Substitutions in a minibinder against Nostoc punctiforme UreE

The target is the urease accessory protein UreE from Nostoc punctiforme.

Target sequence: MLTFTQLKPPNGDATVTFTLALTAEERTRSRHRFETEDGKVVFLHLPRGTVLHDGDILLEETHNSLIRIIAKPELVVTAFAQTPLLLLRAAYHLGNRHVPVEITPTYLRFSSDSVLRAMLEQLGLEVKEEILPFQPELGAYGQHHHAH

Starting binder sequence: QFPLENYPNVRKIRSILEDAWKFGRLKKESVEWQVRHVARKMGGVSEEEIQSAIEIMREIIRRQ

The two are predicted to dock like this:
């Protein structure tokens, strides 16, 4: 069983032994067992609170293997608003519910949830369900994170 | 022609996954995972509906 213990700087040119496609929620599991697409069981043992991003490289504990993290496309809701103020209000309501949300000037994105979708529609936002990788804001997810 | 292809749940799953395929966001190897993932998020989707959606998507991809 391979255990990956070190987060390396991003390096798109690195020769990796494996790739591991993880959803946004799975990328918050710094100490967890995962399975690659080809059935290889791998274990992550990173400092608690480590959040992984697309392209991150992890080093195995005996230094013999590298694994690249891929943001796995997943079902999300993308929400649009007619005005910037409405978009800000939507982000406030999602944040008040501790929803991990990707925030941009033109849209919000979060893991699909029928109750949250209905809430945003009722507030007047236009929503679309689609399969995309997404990267929620860390601040909205964990306001007491300690910097490395 | 697939069983249950006209059921609302199956049509919705197909619509979402077919768009993902069109835009290069769906791998052939991930079809079952993605169908089950979407079905789980929707709720109330039967195993028969899941299997039908999988078969439909595999056929759409095969016709490439």
């Amino acid at each position: 069983m391979l255990t990956f213990t070190q987060l390396k700087p991003p390096n798109g040119d690195a020769t990796v032994t494996f790739t591991l496609a993880l959803t946004a929620e799975e990328r918050t599991r710094s100490r967890h067992r995962f399975e690659t697409e080809d059935g290889k069981v791998v274990f992550l043992h990173l400092p608690r609170g480590t959040v992984l991003h697309d392209g991150d490289i992890l080093l195995e504990e005996t230094h013999n293997s590298l694994i690249r993290i891929i943001a796995k496309p997943e079902l999300v809701v993308t929400a649009f608003a007619q005005t910037p103020l409405l978009l800000l209000r939507a982000a406030y309501h999602l944040g008040n519910r501790h929803v991990p949300v990707e925030i941009t000037p033109t849209y919000l994105r979060f893991s699909s949830d029928s109750v949250l979708r209905a809430m945003l529609e009722q507030l007047g936002l236009e929503v679309k369900e689609e399969i995309l990788p997404f990267q929620p804001e860390l601040g909205a997810y964990g306001q007491h994170h300690h910097a490395h | 022609q697939f069983p249950l292809e006209n059921y609302p749940n199956v049509r919705k799953i197909r619509s979402i996954l077919e768009d993902a395929w069109k835009f290069g966001r769906l791998k052939k190897e991930s079809v079952e995972w993605q169908v089950r993932h979407v079905a789980r998020k929707m709720g109330g989707v039967s195993e028969e509906e899941i299997q039908s959606a999988i078969e439909i998507m595999r056929e759409i991809i095969r016709r490439q």

All structures and changes in binding are computed predictions, and none is confirmed by experiment.

The first mutant combines the binder substitutions p.Phe23Arg, p.Arg25Val and p.Ser30Leu and is predicted to weaken binding. In helix 1, Arg23 gains a salt bridge to target Glu130 and a hydrogen bond to the backbone of target Ile131, while Val25 in the loop adds packing against target Pro73. In helix 2, however, Leu30 cannot keep serine's hydrogen bond to target Glu37, and Gln34 loses contact with target Ile131. These losses may outweigh the gains, and the starting design remains the parent sequence.

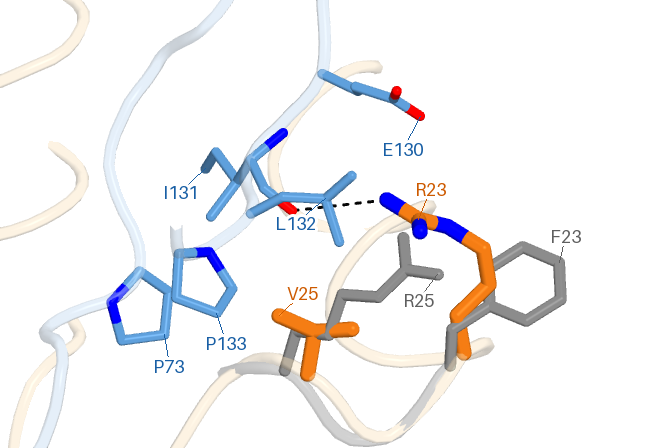
p.Arg25Val and p.Phe23Arg near target Pro73 and Glu130 to Pro133, with old side chains gray, new ones orange and target residues blue. Each close-up shows one of several predicted models, with close polar atoms joined by dashes; the text follows the consensus of the predictions, so the two can differ.

Combining p.Leu17Trp, p.Arg25Tyr and p.Trp33Ala is computed to be strongly unfavorable. In the parent sequence, Leu17 rests on target Ile131, Arg25 on target Leu132, and Trp33 on target Thr23 and Lys72. The mutant cannot be placed reliably, so crowding at position 17 and loss of the broad indole ring at 33 are only possible causes.

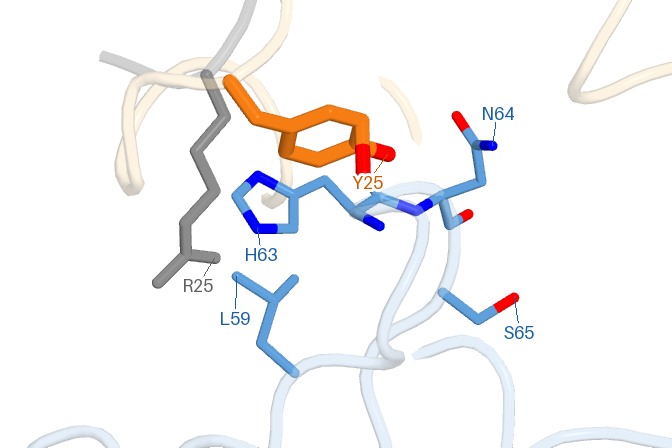
p.Arg25Tyr near target Leu59, His63, Asn64 and Ser65, with the parent overlaid on the mutant pose.

A mutant with p.Ala20Tyr, p.Arg25Ile and p.Lys41Thr underperforms by a wide margin in silico, and its binding mode is uncertain. Tyrosine may not fit where the small Ala20 meets target Ile131. Threonine is probably too short to replace Lys41, which lies against target Leu75 and hydrogen bonds to target Ser111 and the backbone of target Ser112.

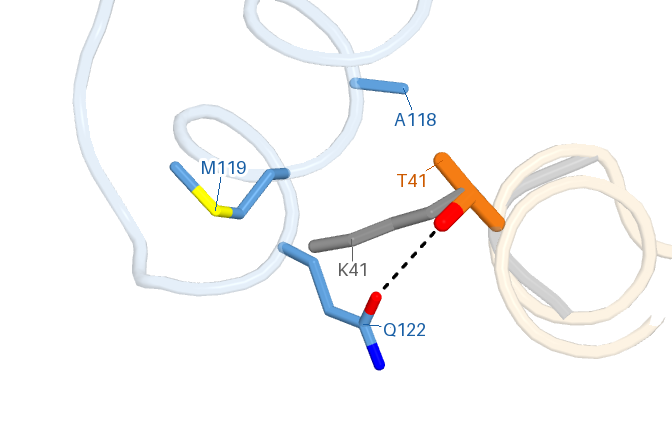
p.Lys41Thr near target Ala118, Met119 and Gln122, with the parent overlaid on the mutant pose.

The helix 2 pair p.Trp33Ser and p.Val38Trp is predicted to weaken binding greatly. It removes the ring covering target Thr23 and Lys72 and adds bulk where Val38 meets target Leu75. Either change could spoil the fit, but no dependable complex emerges to distinguish them.

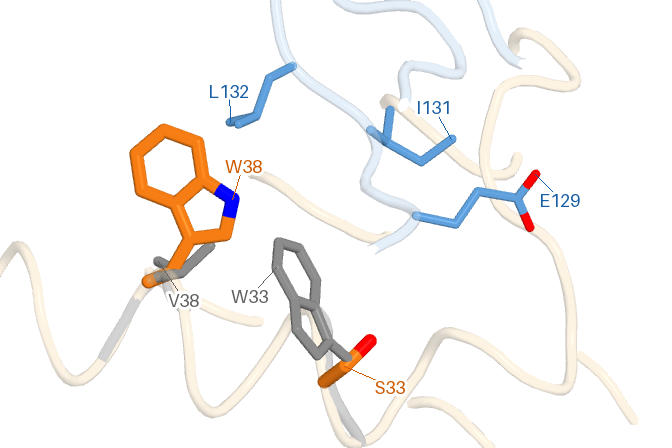
p.Trp33Ser and p.Val38Trp near target Glu129, Ile131 and Leu132, with the parent overlaid on the mutant pose.

Together, p.Arg25Phe, p.Ser30Asn and p.Trp33Glu are computed to be highly unfavorable. The original residues contact target Leu132, Glu37, Thr23 and Lys72, whereas the new contacts are unresolved. Although glutamate could in principle pair with target Lys72, charge may be a poor replacement for tryptophan's packing surface.

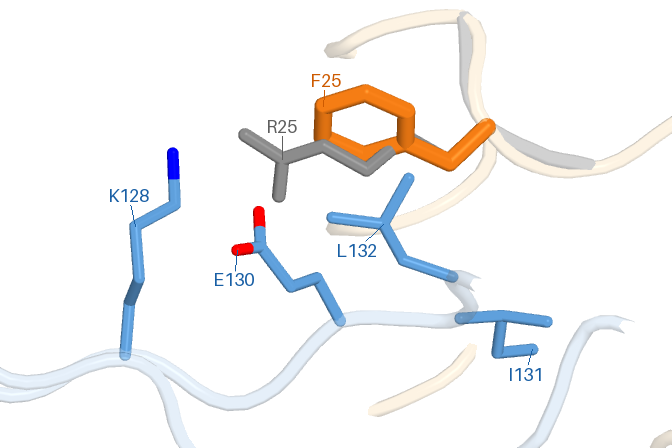
p.Arg25Phe near target Lys128 and Glu130 to Leu132, with the parent overlaid on the mutant pose.

With p.Gln34Leu, p.His37Phe and p.Lys41Gln, predicted binding is essentially unchanged. All three helix 2 positions lose their hydrogen bonds to the target, and the binder sits differently. Leu34 meets target Pro73 and Pro133, Phe37 meets target Pro73 and Ile131, and Gln41 makes no lasting contact. Nonpolar packing may offset the lost bonds, and the parent sequence is retained.

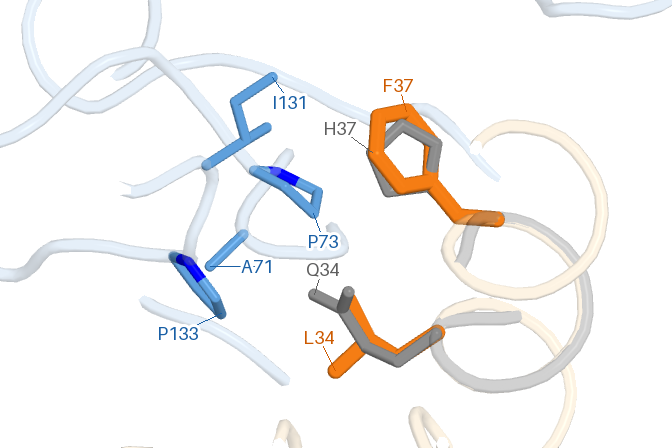
p.Gln34Leu and p.His37Phe near target Ala71, Pro73, Ile131 and Pro133, with the parent overlaid on the mutant pose.

The mutant carrying p.Ile16Arg, p.Trp33Asp and p.Lys41Ile severely underperforms in silico, with no well-defined placement. Ile16 in helix 1 normally lies against target Leu75 and Ile131, a nonpolar patch that probably disfavors a charge. Removing the Trp33 ring and the Lys41 hydrogen bonds may also contribute.

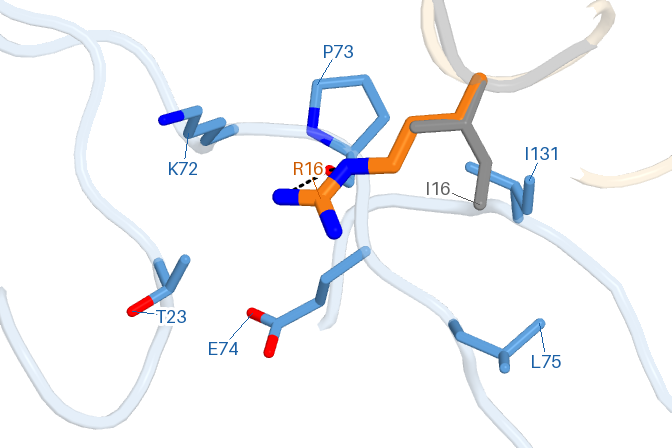
p.Ile16Arg with target Thr23, Lys72 to Leu75 and Ile131, the parent being overlaid on the mutant pose.

The set p.Phe2Leu, p.Ile16Leu and p.Gln34Asn is computed to be roughly neutral and is not adopted. Position 2 has no stable target contact in either form, and Leu16 preserves the packing on target Leu75 and Ile131. The shorter Asn34 only grazes the target and loses glutamine's hydrogen bond to the backbone of target Pro73. A new bond from Arg25 to the backbone of target Ile131 may compensate.

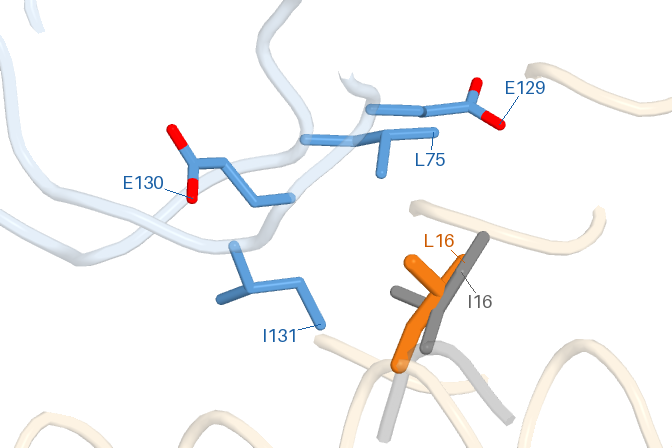
p.Ile16Leu beside target Leu75 and Glu129 to Ile131.

Introducing p.Ile16Leu, p.Gln34Ala and p.His37Asn makes little difference in silico, so the parent sequence stands. Leu16 additionally reaches target Glu129, while Ala34 loses hold of the target. Asn37 keeps histidine's hydrogen bond to the backbone of target Leu75 but not its packing on target Glu74 and Leu75. New contacts of Trp33 with target Glu74 and Val38 with target Ile131 may balance the losses.

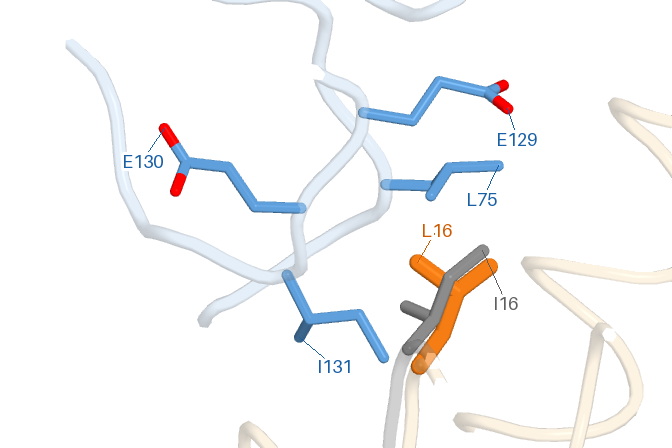
p.Ile16Leu with target Leu75, Glu129, Glu130 and Ile131.

The combination of p.Tyr7Asp, p.Lys27Glu and p.Gln34Leu is predicted to strengthen binding and becomes the parent sequence. Leu34 gives up the hydrogen bond to target Pro73 but offers target Ile131 a fully nonpolar side chain. The loop residues Asp7 and Glu27 form no persistent target contacts, while Arg25 gains a salt bridge to target Glu130. The hydrophobic match and the new ion pair are plausible causes, though no substitution is isolated.

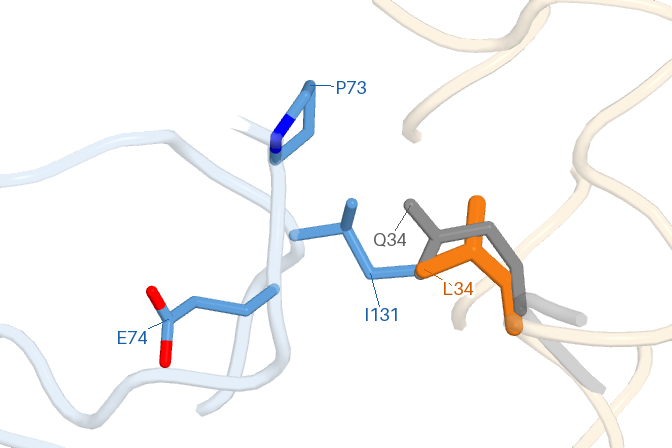
p.Gln34Leu beside target Pro73, Glu74 and Ile131.

On this background, a mutant with p.Ile16Leu, p.Arg25Val and p.Ser30Leu outperforms the parent sequence in silico and replaces it. Leu16 stays on target Leu75 and Ile131, and Val38 now reaches the latter too. Val25 forfeits the salt bridge but lies against target Pro73 and Leu132. Where Ser30 only brushed target Glu37, Leu30 leans on target Lys72, so broader nonpolar contact may explain the gain. Val25 and Leu30 also occur in the unfavorable first mutant, suggesting that their effect depends on the surrounding sequence.

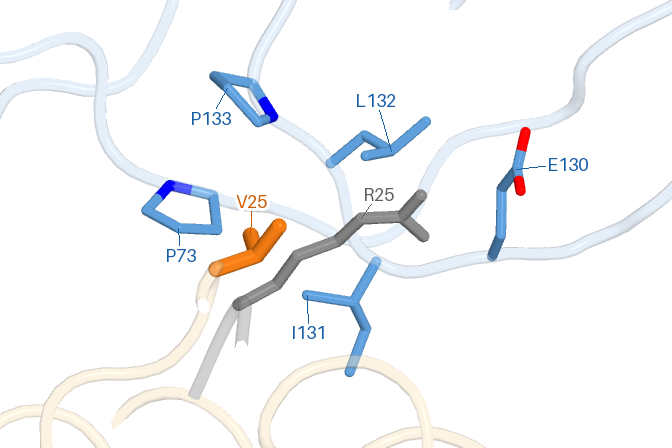
p.Arg25Val beside target Pro73 and Glu130 to Pro133.

Changing helix 2 with p.Leu30Glu, p.His37Asn and p.Val38Ala is predicted to weaken binding sharply, leaving no trustworthy pose. The parent residues pack against target Lys72, Glu74, Leu75 and Ile131, and each replacement is smaller or more polar. Because Asn37 is tolerated in an earlier mutant, position 30, position 38 or the cumulative loss of packing is the likelier cause.

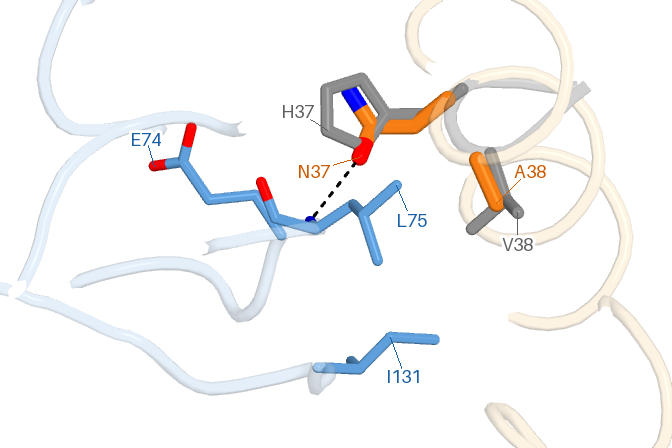
p.His37Asn and p.Val38Ala beside target Glu74, Leu75 and Ile131.

The substitutions p.Leu17Val, p.Leu30Tyr and p.Trp33Leu are computed to be very unfavorable, and the mutant's contacts cannot be assigned. Valine may fall short of target Ile131, while tyrosine and leucine reshape the surface facing target Thr23 and Lys72. Hydrophobic character alone appears insufficient without the matching shape.

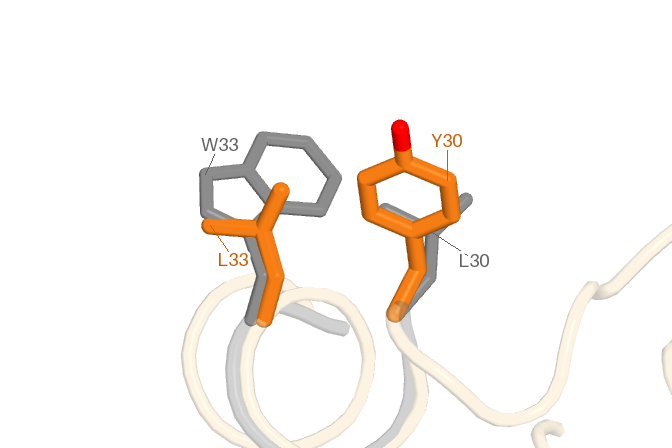
p.Trp33Leu and p.Leu30Tyr, with the parent overlaid on the mutant pose and no target residue near enough to draw.

Pairing p.Asp7Asn with p.Phe23Arg is predicted to strengthen binding slightly, and both are carried forward. Position 7 still lacks a stable target contact. Unlike Phe23, Arg23 engages the target, forming a salt bridge with its Glu130 and resting on its Leu132, which probably accounts for the gain. The nearby positive charge of target Lys128 and the loss of Val25 packing on target Pro73 may limit the benefit.

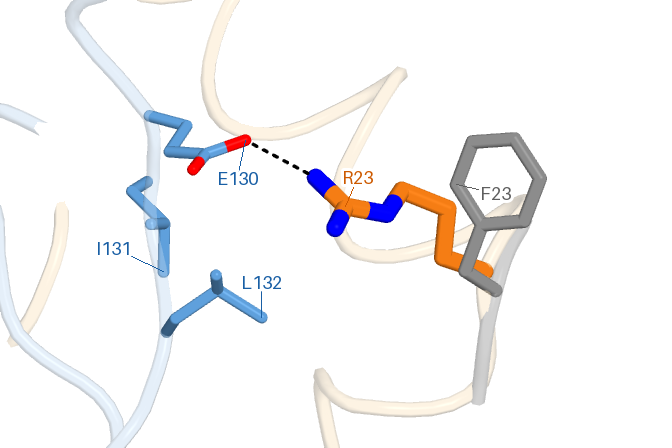
p.Phe23Arg beside target Glu130, Ile131 and Leu132.

A mutant bearing p.Leu16Glu, p.Leu17Tyr and p.Trp33Asn greatly underperforms the new parent sequence in silico. The two leucines normally cover target Ile131, with Leu16 also on target Leu75. No reliable arrangement is found, but charge and bulk on this patch, along with removal of the Trp33 ring, could explain the result.

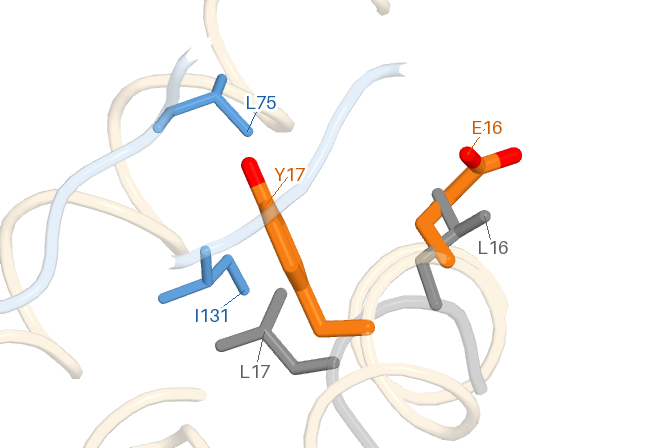
p.Leu16Glu and p.Leu17Tyr near target Leu75 and Ile131, with the parent overlaid on the mutant pose.

Predicted binding is about the same with p.Arg23Lys, p.Leu34Met and p.Arg62Lys, which are not kept. Lys23 preserves the salt bridge to target Glu130 but loses contact with target Leu132. Met34 stays on target Ile131 and adds target Pro73, and position 62 in helix 3 remains unengaged. Conserving charge at 23 and nonpolar character at 34 appears sufficient here.

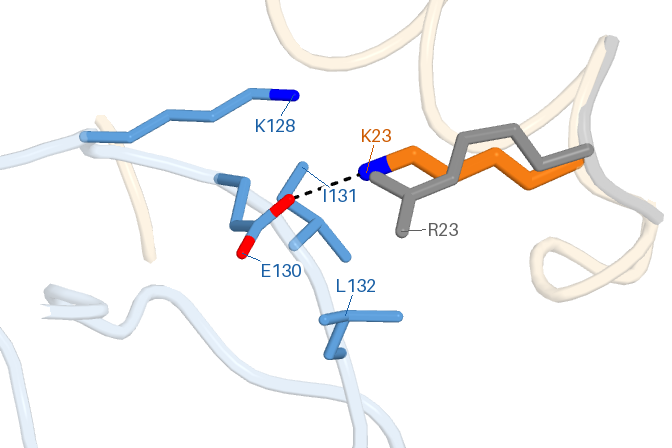
p.Arg23Lys beside target Lys128 and Glu130 to Leu132.

The best design overall carries p.Tyr7Asn, p.Ile16Leu, p.Phe23Arg, p.Arg25Val, p.Lys27Glu, p.Ser30Leu and p.Gln34Leu. It far outperforms the starting design in silico, and its interface is modelled with confidence.

Final binder sequence: QFPLENNPNVRKIRSLLEDAWKRGVLEKELVEWLVRHVARKMGGVSEEEIQSAIEIMREIIRRQ

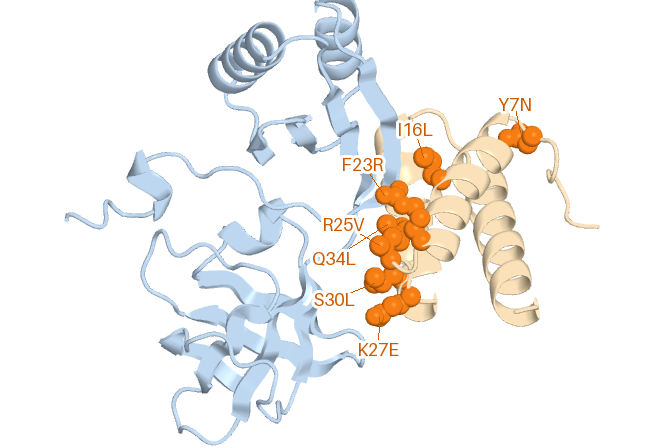
The whole final complex, with the target pale blue, the binder pale orange and side chains that differ from the start as orange spheres.

The predictions favor a binder that covers the strand residues Leu75 and Ile131 of UreE with aliphatic side chains from two helices, here Leu16, Leu17, Ala20, Leu34 and Val38. Beside this core, they favor Trp33 against target Thr23 and Lys72 and, in the later background, Leu30 against target Lys72 and Pro73. At the edge, positive side chains at binder positions 12 and 23 pair with target Glu129 and Glu130. His37 hydrogen bonds to the backbone of target Leu75, and Lys41 to target Ser111 and Ser112, although a differently seated mutant without these bonds fares about as well as its parent.

The predictions most consistently disfavor replacing Trp33, since every mutant lacking it is computed to be far worse. Charge at 16, large rings at 17, 20 or 38, and smaller side chains at 17 or 38 also accompany large predicted losses. Each of these changes occurs alongside others, so their individual effects remain inferences.